User: The target is a bacterial GYD family protein: MPTYISLINFTQKGAEAIKDGPKRLDAAKQRLRDAGAEMKAFYLVTGQYDAVSIIEAPNDEVATKLAMGTAALGFVRTQTCRAFAEDDYRKMAASL
The starting nanobody, numbered sequentially, is: QVQLQESGGGLVQPGGSLRLSCAASGSISSFVLLGWYRQDPGKGRELVALINNLGEIYYAGSVKGRFTISRDNAKNTVYLEMSSLKPEDTAVYYCNAERAIDDFDREEFWGQGTQVTVSS

A model of the two together, with the target as the first chain:
């Protein structure tokens, strides 16, 4: 299944309701599973982003719909990147 | 209890255009996600286009540059303007909408579908 990296910033609304953050994360994990996707990892981070998650999803359409729906709730803004593991990167480079 | 009703489907020649409409029985101003899907007989539904309440838009690669999604909140209607239609665009087109129930959960609504047929 394709891998995606979600780069996450909390909005003002998300920061004000930070104590509910873990509950929202649990709900997000369930929405991923219901769509045939899975959150493989989640990290609260320092730097220009507030969190990073690693997601597996069947295709770009599912990953994009999940991201758009999450952003529309108003607690986070996300950037979602299609990711290729090191083995995939090496194969792609070898075929150039 | 929101109901979605598609219209505007029909038979069109390759290269032609159609405009699909999806009328909601209630206000769509509270919907967080609106979209169009299509389905060939015997296959699952394929995402075609999405628009969220922030104005973000997604198009499937097969339709990008040819289809345009839009919404009119005053008319409670979502549109799909299709141009440069190809035989492979032949499908039943479904309207889909999602509304937030609370901070955690959403509910989803589907229309009944409208047939689009592209053939010579």
């Amino acid at each position: 299944m394709p891998t995606y990296i979600s780069l996450i910033n909390f909005t003002q609304k998300g920061a004000e309701a930070i104590k509910d953050g873990p509950k929202r994360l649990d709900a997000a994990k369930q929405r991923l599973r219901d769509a045939g996707a899975e959150m493989k990892a989640f990290y609260l981070v320092t730097g220009q982003y507030d969190a990073v998650s690693i997601i597996e999803a069947p295709n770009d359409e599912v990953a994009t719909k999940l991201a758009m729906g999450t952003a529309a709730l108003g607690f986070v803004r996300t950037q979602t990147c299609r990711a290729f593991a090191e083995d995939d990167y090496r194969k792609m480079a070898a075929s150039l | 209890q929101v109901q979605l009703q598609e219209s505007g489907g029909g038979l069109v020649q390759p290269g032609g255009s159609l405009r699909l409409s999806c009328a909601a029985s209630g206000s769509i101003s509270s919907f967080v996600l609106l979209g169009w899907y299509r389905q060939d007989p015997g296959k699952g539904r394929e995402l075609v286009a999405l628009i969220n309440n922030l104005g973000e838009i997604y198009y499937a690669g097969s339709v990008k540059g040819r289809f345009t999604i839009s919404r009119d909140n005053a008319k409670n209607t979502v549109y799909l303007e299709m141009s440069s239609l190809k035989p492979e665009d032949t499908a039943v087109y479904y309207c889909n909408a999602e509304r937030a129930i609370d901070d955690f959960d959403r509910e989803e609504f589907w229309g009944q579908g409208t047939q689009v047929t592209v053939s010579s």

Reply: None of these binders has been made or tested, so every structure and binding effect here is a prediction.

User: Does L50W leave the target bound more firmly than the starting design does?

Reply: No, it is predicted to bind far less firmly. Leu50 in CDR2 rests against the target's Lys65 and Met68, whereas the tryptophan variant has no reliable placement. The large indole probably does not fit there.

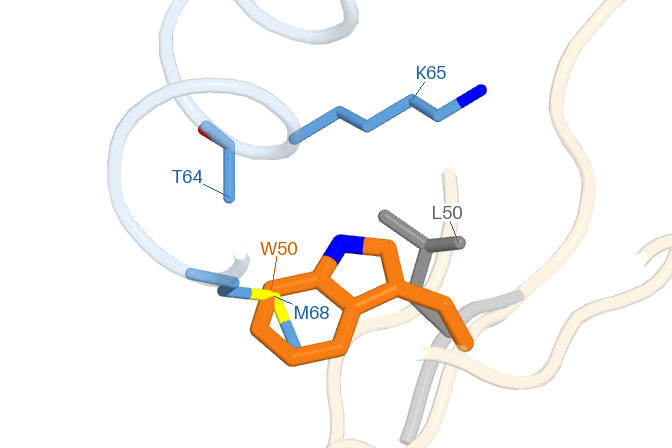
L50W overlaid on the earlier pose near Lys65 and Met68, with the old side chain gray, the new one orange and target residues blue. In every panel, a dashed line is a polar contact in that particular model; a bond that most other predictions lack is treated as absent in the text.

User: Is binding impaired by N53S+L54F?

Reply: Yes, predicted binding is impaired. In CDR2, Ser53 keeps Asn53's hydrogen bond to the backbone of target Ala72 but loses the packing against it. Phe54 retains Leu54's contacts with target Ala71 and Ala72 and adds Gly74. Either mutation could be responsible.

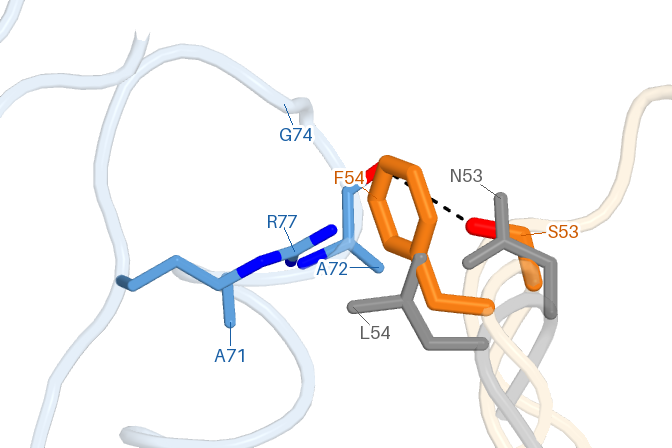
N53S+L54F beside target Ala71, Ala72 and Gly74.

User: Is E56I+E108D an improvement or a regression over the running best?

Reply: A large predicted regression, with no dependable binding position. Glu56 in CDR2 only grazes target Met68 and Ala71, while Glu108 in CDR3 forms a salt bridge with target Lys65. The shorter aspartate may not reach that lysine, but the two effects cannot be separated.

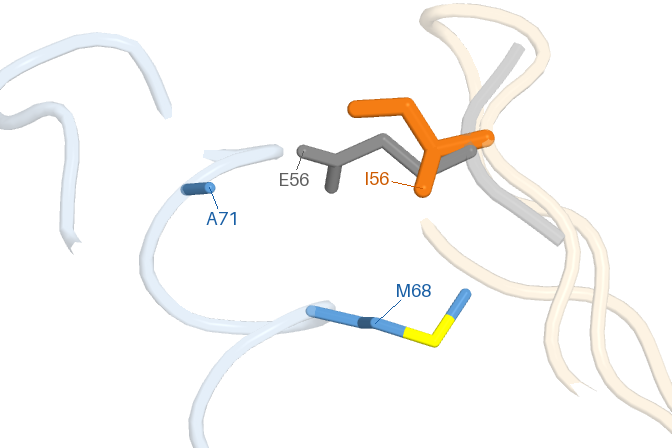
E56I overlaid on the earlier pose near target Met68 and Ala71.

User: Does the N52E variant bind more tightly or more loosely than the running best?

Reply: Far more loosely, by prediction. Asn52 in CDR2 hydrogen-bonds to the backbone of target Met68 and nestles against Met68 and Ala72. Glutamate is longer, charged and unable to donate that bond, which may be why no convincing complex emerges.

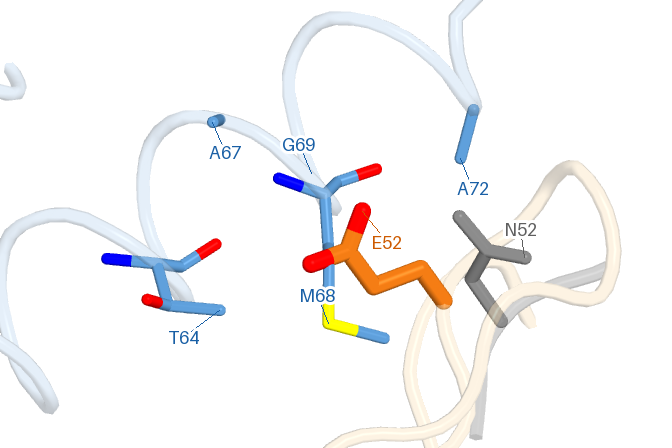
N52E overlaid on the earlier pose near target Met68 and Ala72.

User: Give a verdict on L50Y: tighter, looser or the same?

Reply: Much looser in the prediction, with the binder's position uncertain. Like tryptophan, tyrosine seems too bulky for the space Leu50 fills against target Lys65 and Met68.

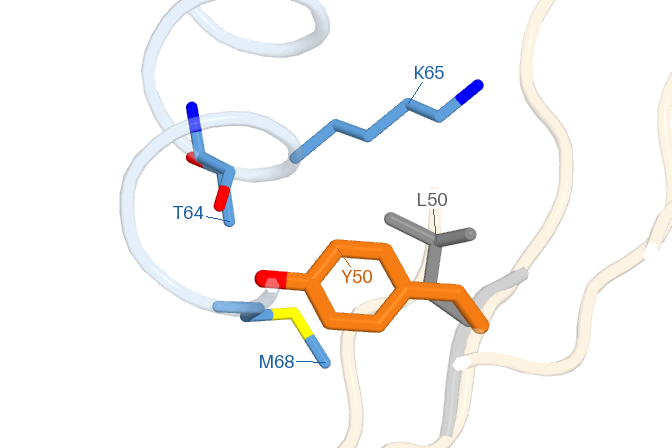
L50Y overlaid on the earlier pose near target Lys65 and Met68.

User: Does L50G strengthen or weaken the complex?

Reply: It is expected to weaken it greatly, and no trustworthy pose remains. Glycine removes the side chain that meets target Lys65 and Met68, so an empty space appears as costly as a crowded one.

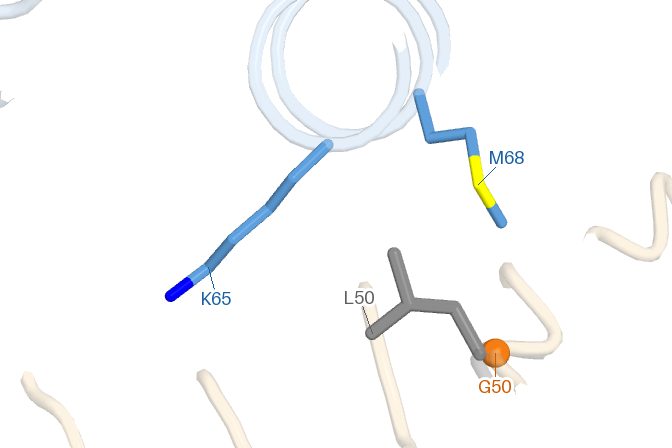
L50G beside target Lys65 and Met68.

User: Does L33S hold the target more firmly than the running best does?

Reply: No, the modelled hold is far weaker, without a settled orientation. Leu33 in CDR1 lies against the same target pair, Lys65 and Met68. A small, polar serine probably cannot replace that nonpolar surface.

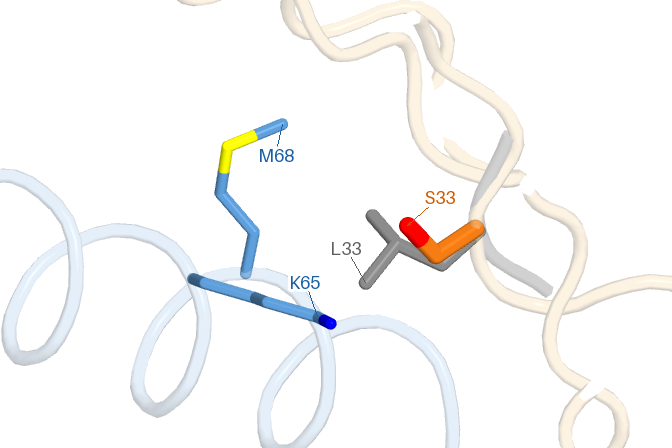
L33S overlaid on the earlier pose near target Lys65 and Met68.

User: Does L50V impair binding?

Reply: No, predicted binding is about preserved. Valine keeps the contact with target Met68 and loses Lys65, while the binder's Leu33 picks up target Gly69. A modest aliphatic side chain seems sufficient here. With no clear gain, Leu50 stays.

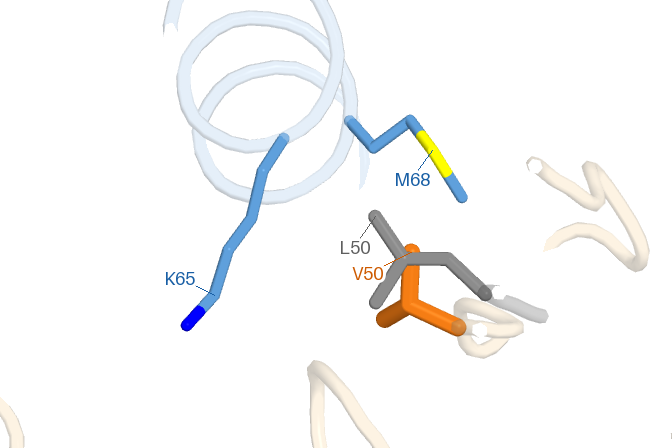
L50V beside target Lys65 and Met68.

User: Is N52F an improvement or a regression?

Reply: A severe computed regression, with no credible docking arrangement. Phenylalanine cannot make Asn52's hydrogen bond to the backbone of target Met68, and its ring may crowd the helix.

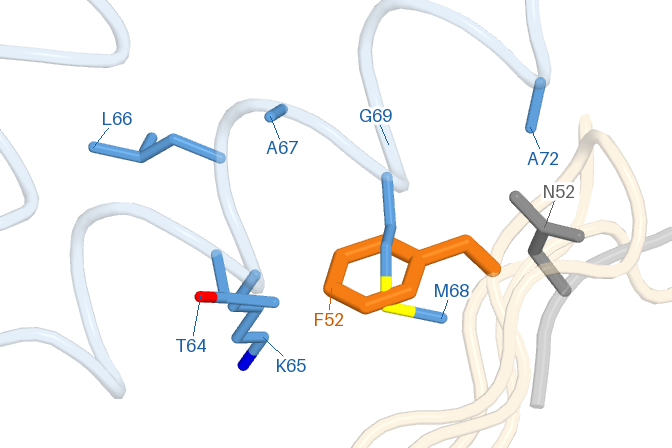
N52F overlaid on the earlier pose near target Met68, Gly69 and Ala72.

User: Does R106V bind more tightly or more loosely than the running best?

Reply: More tightly, as predicted, so it becomes the running best. Arg106 in CDR3 hydrogen-bonds to the backbone of target Gly69 and touches Gly69 and Leu73, but it also sits close to target Arg31. Valine merely brushes Leu73. Relief from the repulsion between two positive charges apparently outweighs the lost contacts.

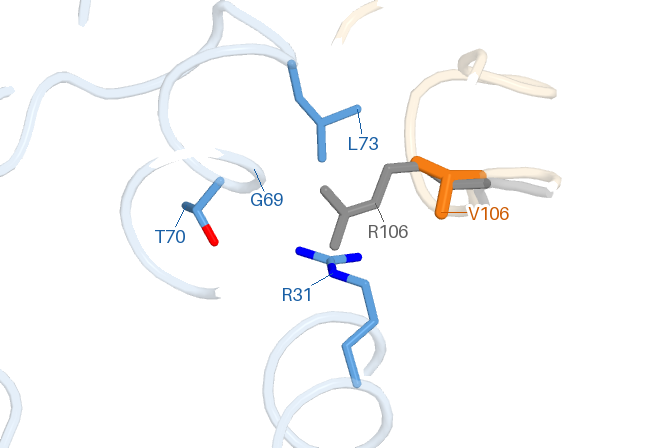
R106V among target Arg31, Gly69 and Leu73.

User: What is the verdict on D103S: tighter, looser or the same?

Reply: Predicted binding is looser. Aspartate and serine at this CDR3 position both touch target Phe75, so the contacts do not explain the drop.

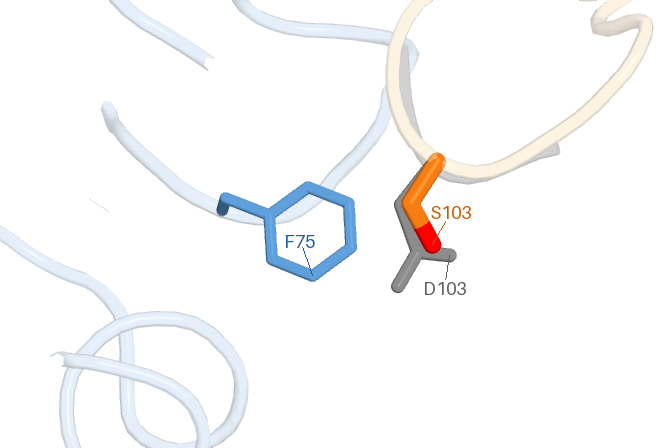
D103S beside target Phe75.

User: Does L54Y strengthen or weaken the complex?

Reply: It weakens the modelled complex. In the running best Leu54 leans on target Ala71, and tyrosine extends to Ala72 and Gly74 too. Extra contact brings no benefit, and together with the Phe54 variant this suggests that rings suit the spot poorly.

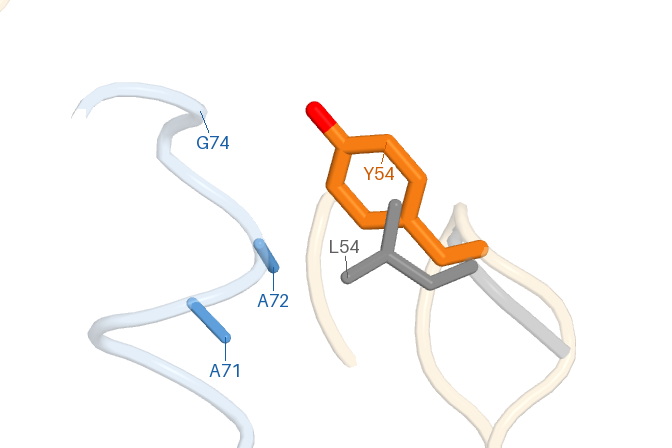
L54Y beside target Ala71, Ala72 and Gly74.

User: Does V32I+F104Y leave the target bound more firmly than the running best does?

Reply: Yes, more firmly in the prediction, and both mutations carry forward. In CDR1, Ile32 keeps Val32's contact with target Ala72 and reaches Leu73, plausibly extending a hydrophobic patch. In CDR3, Tyr104 loses Phe104's contact with target Asp20 but still lies along Lys23 and Arg24, its backbone hydrogen-bonded to Arg31. Neither mutation can be credited alone.

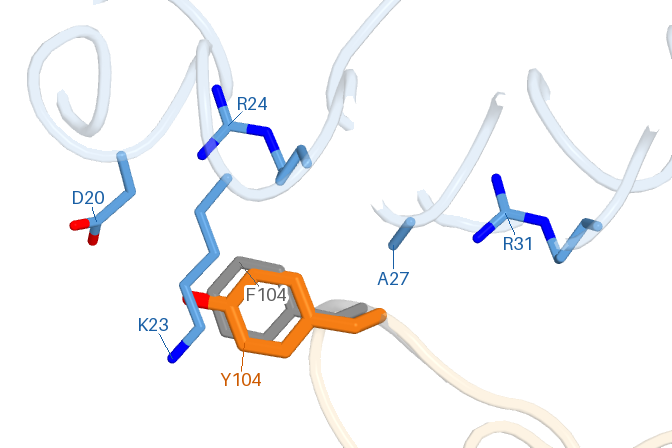
F104Y among target Asp20, Lys23, Arg24 and Arg31.

User: Is binding impaired by N52M+Y58H?

Reply: Yes, the predicted loss is large. Met52 touches target Met68, Ala71 and Ala72 but lacks Asn52's backbone hydrogen bond. His58, also in CDR2, keeps target Thr64 and trades Glu61 for Met68. The binder's Asn53 and Leu54 lose their contacts with Ala72 and Ala71, although its Tyr37 and Asn96 gain contacts with target Lys65. CDR2 seems to be displaced, and either mutation may contribute.

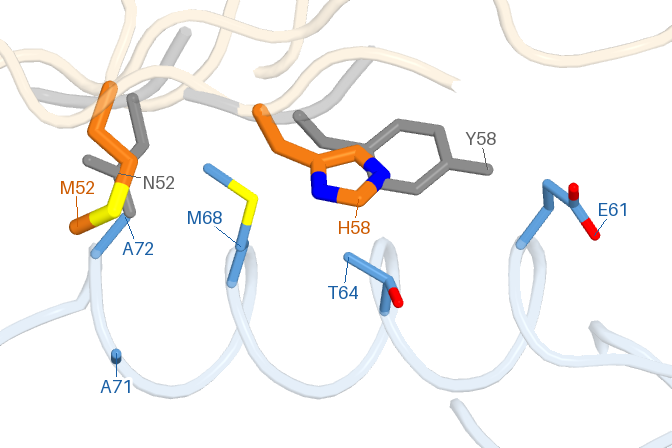
N52M+Y58H near target Glu61, Thr64, Met68, Ala71 and Ala72.

User: Is Y104E an improvement or a regression over the running best?

Reply: A predicted regression. Glutamate keeps the contacts with target Lys23, Arg24 and Arg31 and adds Ala27, yet forms no salt bridge despite these positive neighbors. A broad ring may cover the long lysine and arginine side chains better.

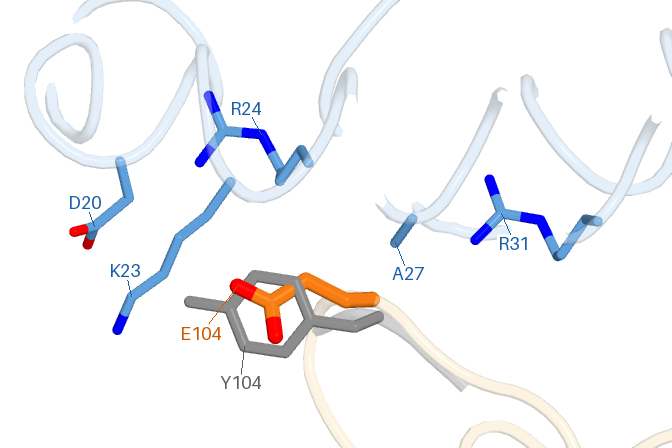
Y104E among target Lys23, Arg24, Ala27 and Arg31.

User: Applied to the current running best, does N52F bind more tightly or more loosely?

Reply: Again it is predicted to bind far more loosely, with no secure placement. The mutations adopted since do not appear to offset losing Asn52's close fit and its hydrogen bond to target Met68.

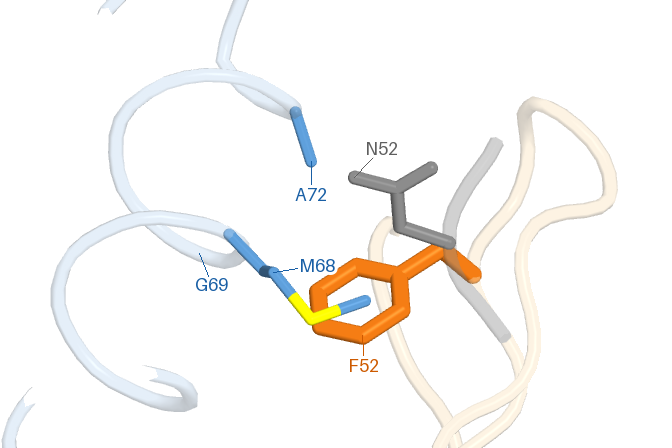
N52F overlaid on the earlier pose near target Met68, Gly69 and Ala72.

User: And the verdict on E98W: tighter, looser or the same?

Reply: Tighter by prediction, making it the running best. Glu98 in CDR3 forms a salt bridge with target Lys65, while tryptophan spreads across Arg31, Lys65 and Gly69. The binder's Tyr37 now also presses against Lys65, and Asn96 hydrogen-bonds to it. With Glu108 still pairing with that lysine, broad packing is probably worth more than a second salt bridge.

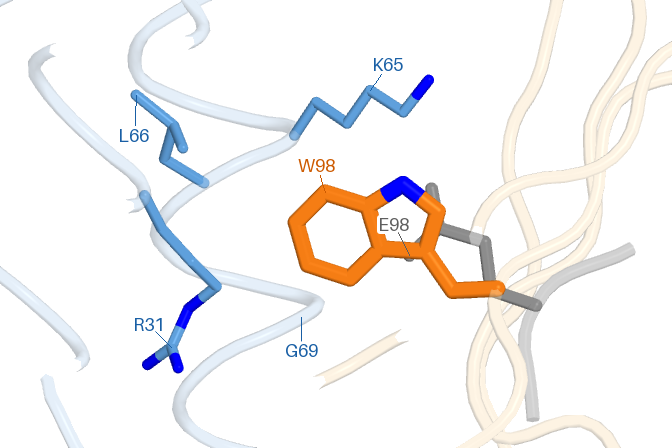
E98W among target Arg31, Lys65 and Gly69.

User: Does L33Y+N52S strengthen or weaken the complex?

Reply: It sharply weakens the computed complex and leaves the binding mode unresolved. Tyrosine may crowd the place where Leu33 meets target Lys65 and Met68, and serine may be too short for Asn52's bond to the Met68 backbone. Their shares of the loss are unknown.

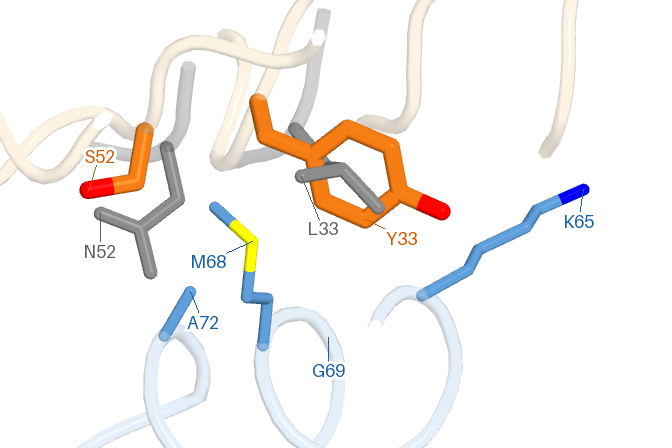
L33Y+N52S near target Lys65, Met68, Gly69 and Ala72.

User: Which design is best overall?

Reply: The one carrying V32I+E98W+F104Y+R106V, which has a confidently modelled interface and is predicted to bind far better than the start.
Its sequence is: QVQLQESGGGLVQPGGSLRLSCAASGSISSFILLGWYRQDPGKGRELVALINNLGEIYYAGSVKGRFTISRDNAKNTVYLEMSSLKPEDTAVYYCNAWRAIDDYDVEEFWGQGTQVTVSS

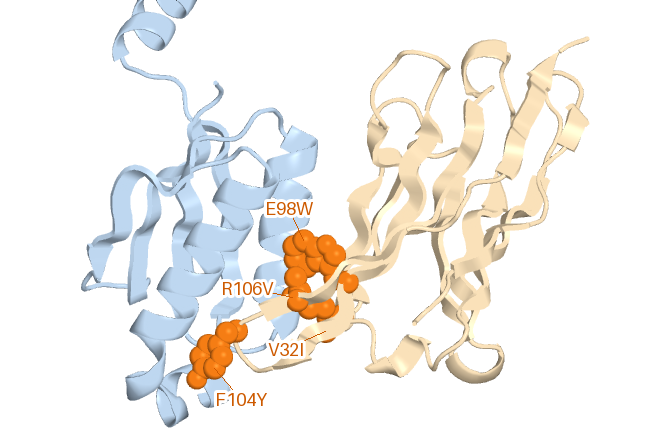
The final complex, with the target pale blue, the binder pale orange and side chains that differ from the start as orange spheres.

User: What does this target want from a binder?

Reply: The predictions favor a close fit along the target helix bearing Lys65, Met68 and Ala72. Against it, they prefer moderate aliphatic side chains: leucine at binder position 33, leucine or valine at 50, and leucine at 54. Asn52 and Asn53 hydrogen-bond to the helix backbone, and every variant that replaces Asn52 fares far worse. Target Lys65 takes polar partners in the binder's Tyr37, Asn96 and Glu108.

Larger side chains are favored elsewhere: tryptophan at 98 and an aromatic ring at 104, the latter along target Lys23 and Arg24. Ile32 and Tyr104 are supported only as a pair. Position 103 prefers aspartate to serine, and 106 prefers a small, neutral valine to arginine.

The predictions argue against rings at 50, 52 and 54, against glycine at 50, serine at 33 and glutamate at 104, and against a positive charge at 106 beside target Arg31.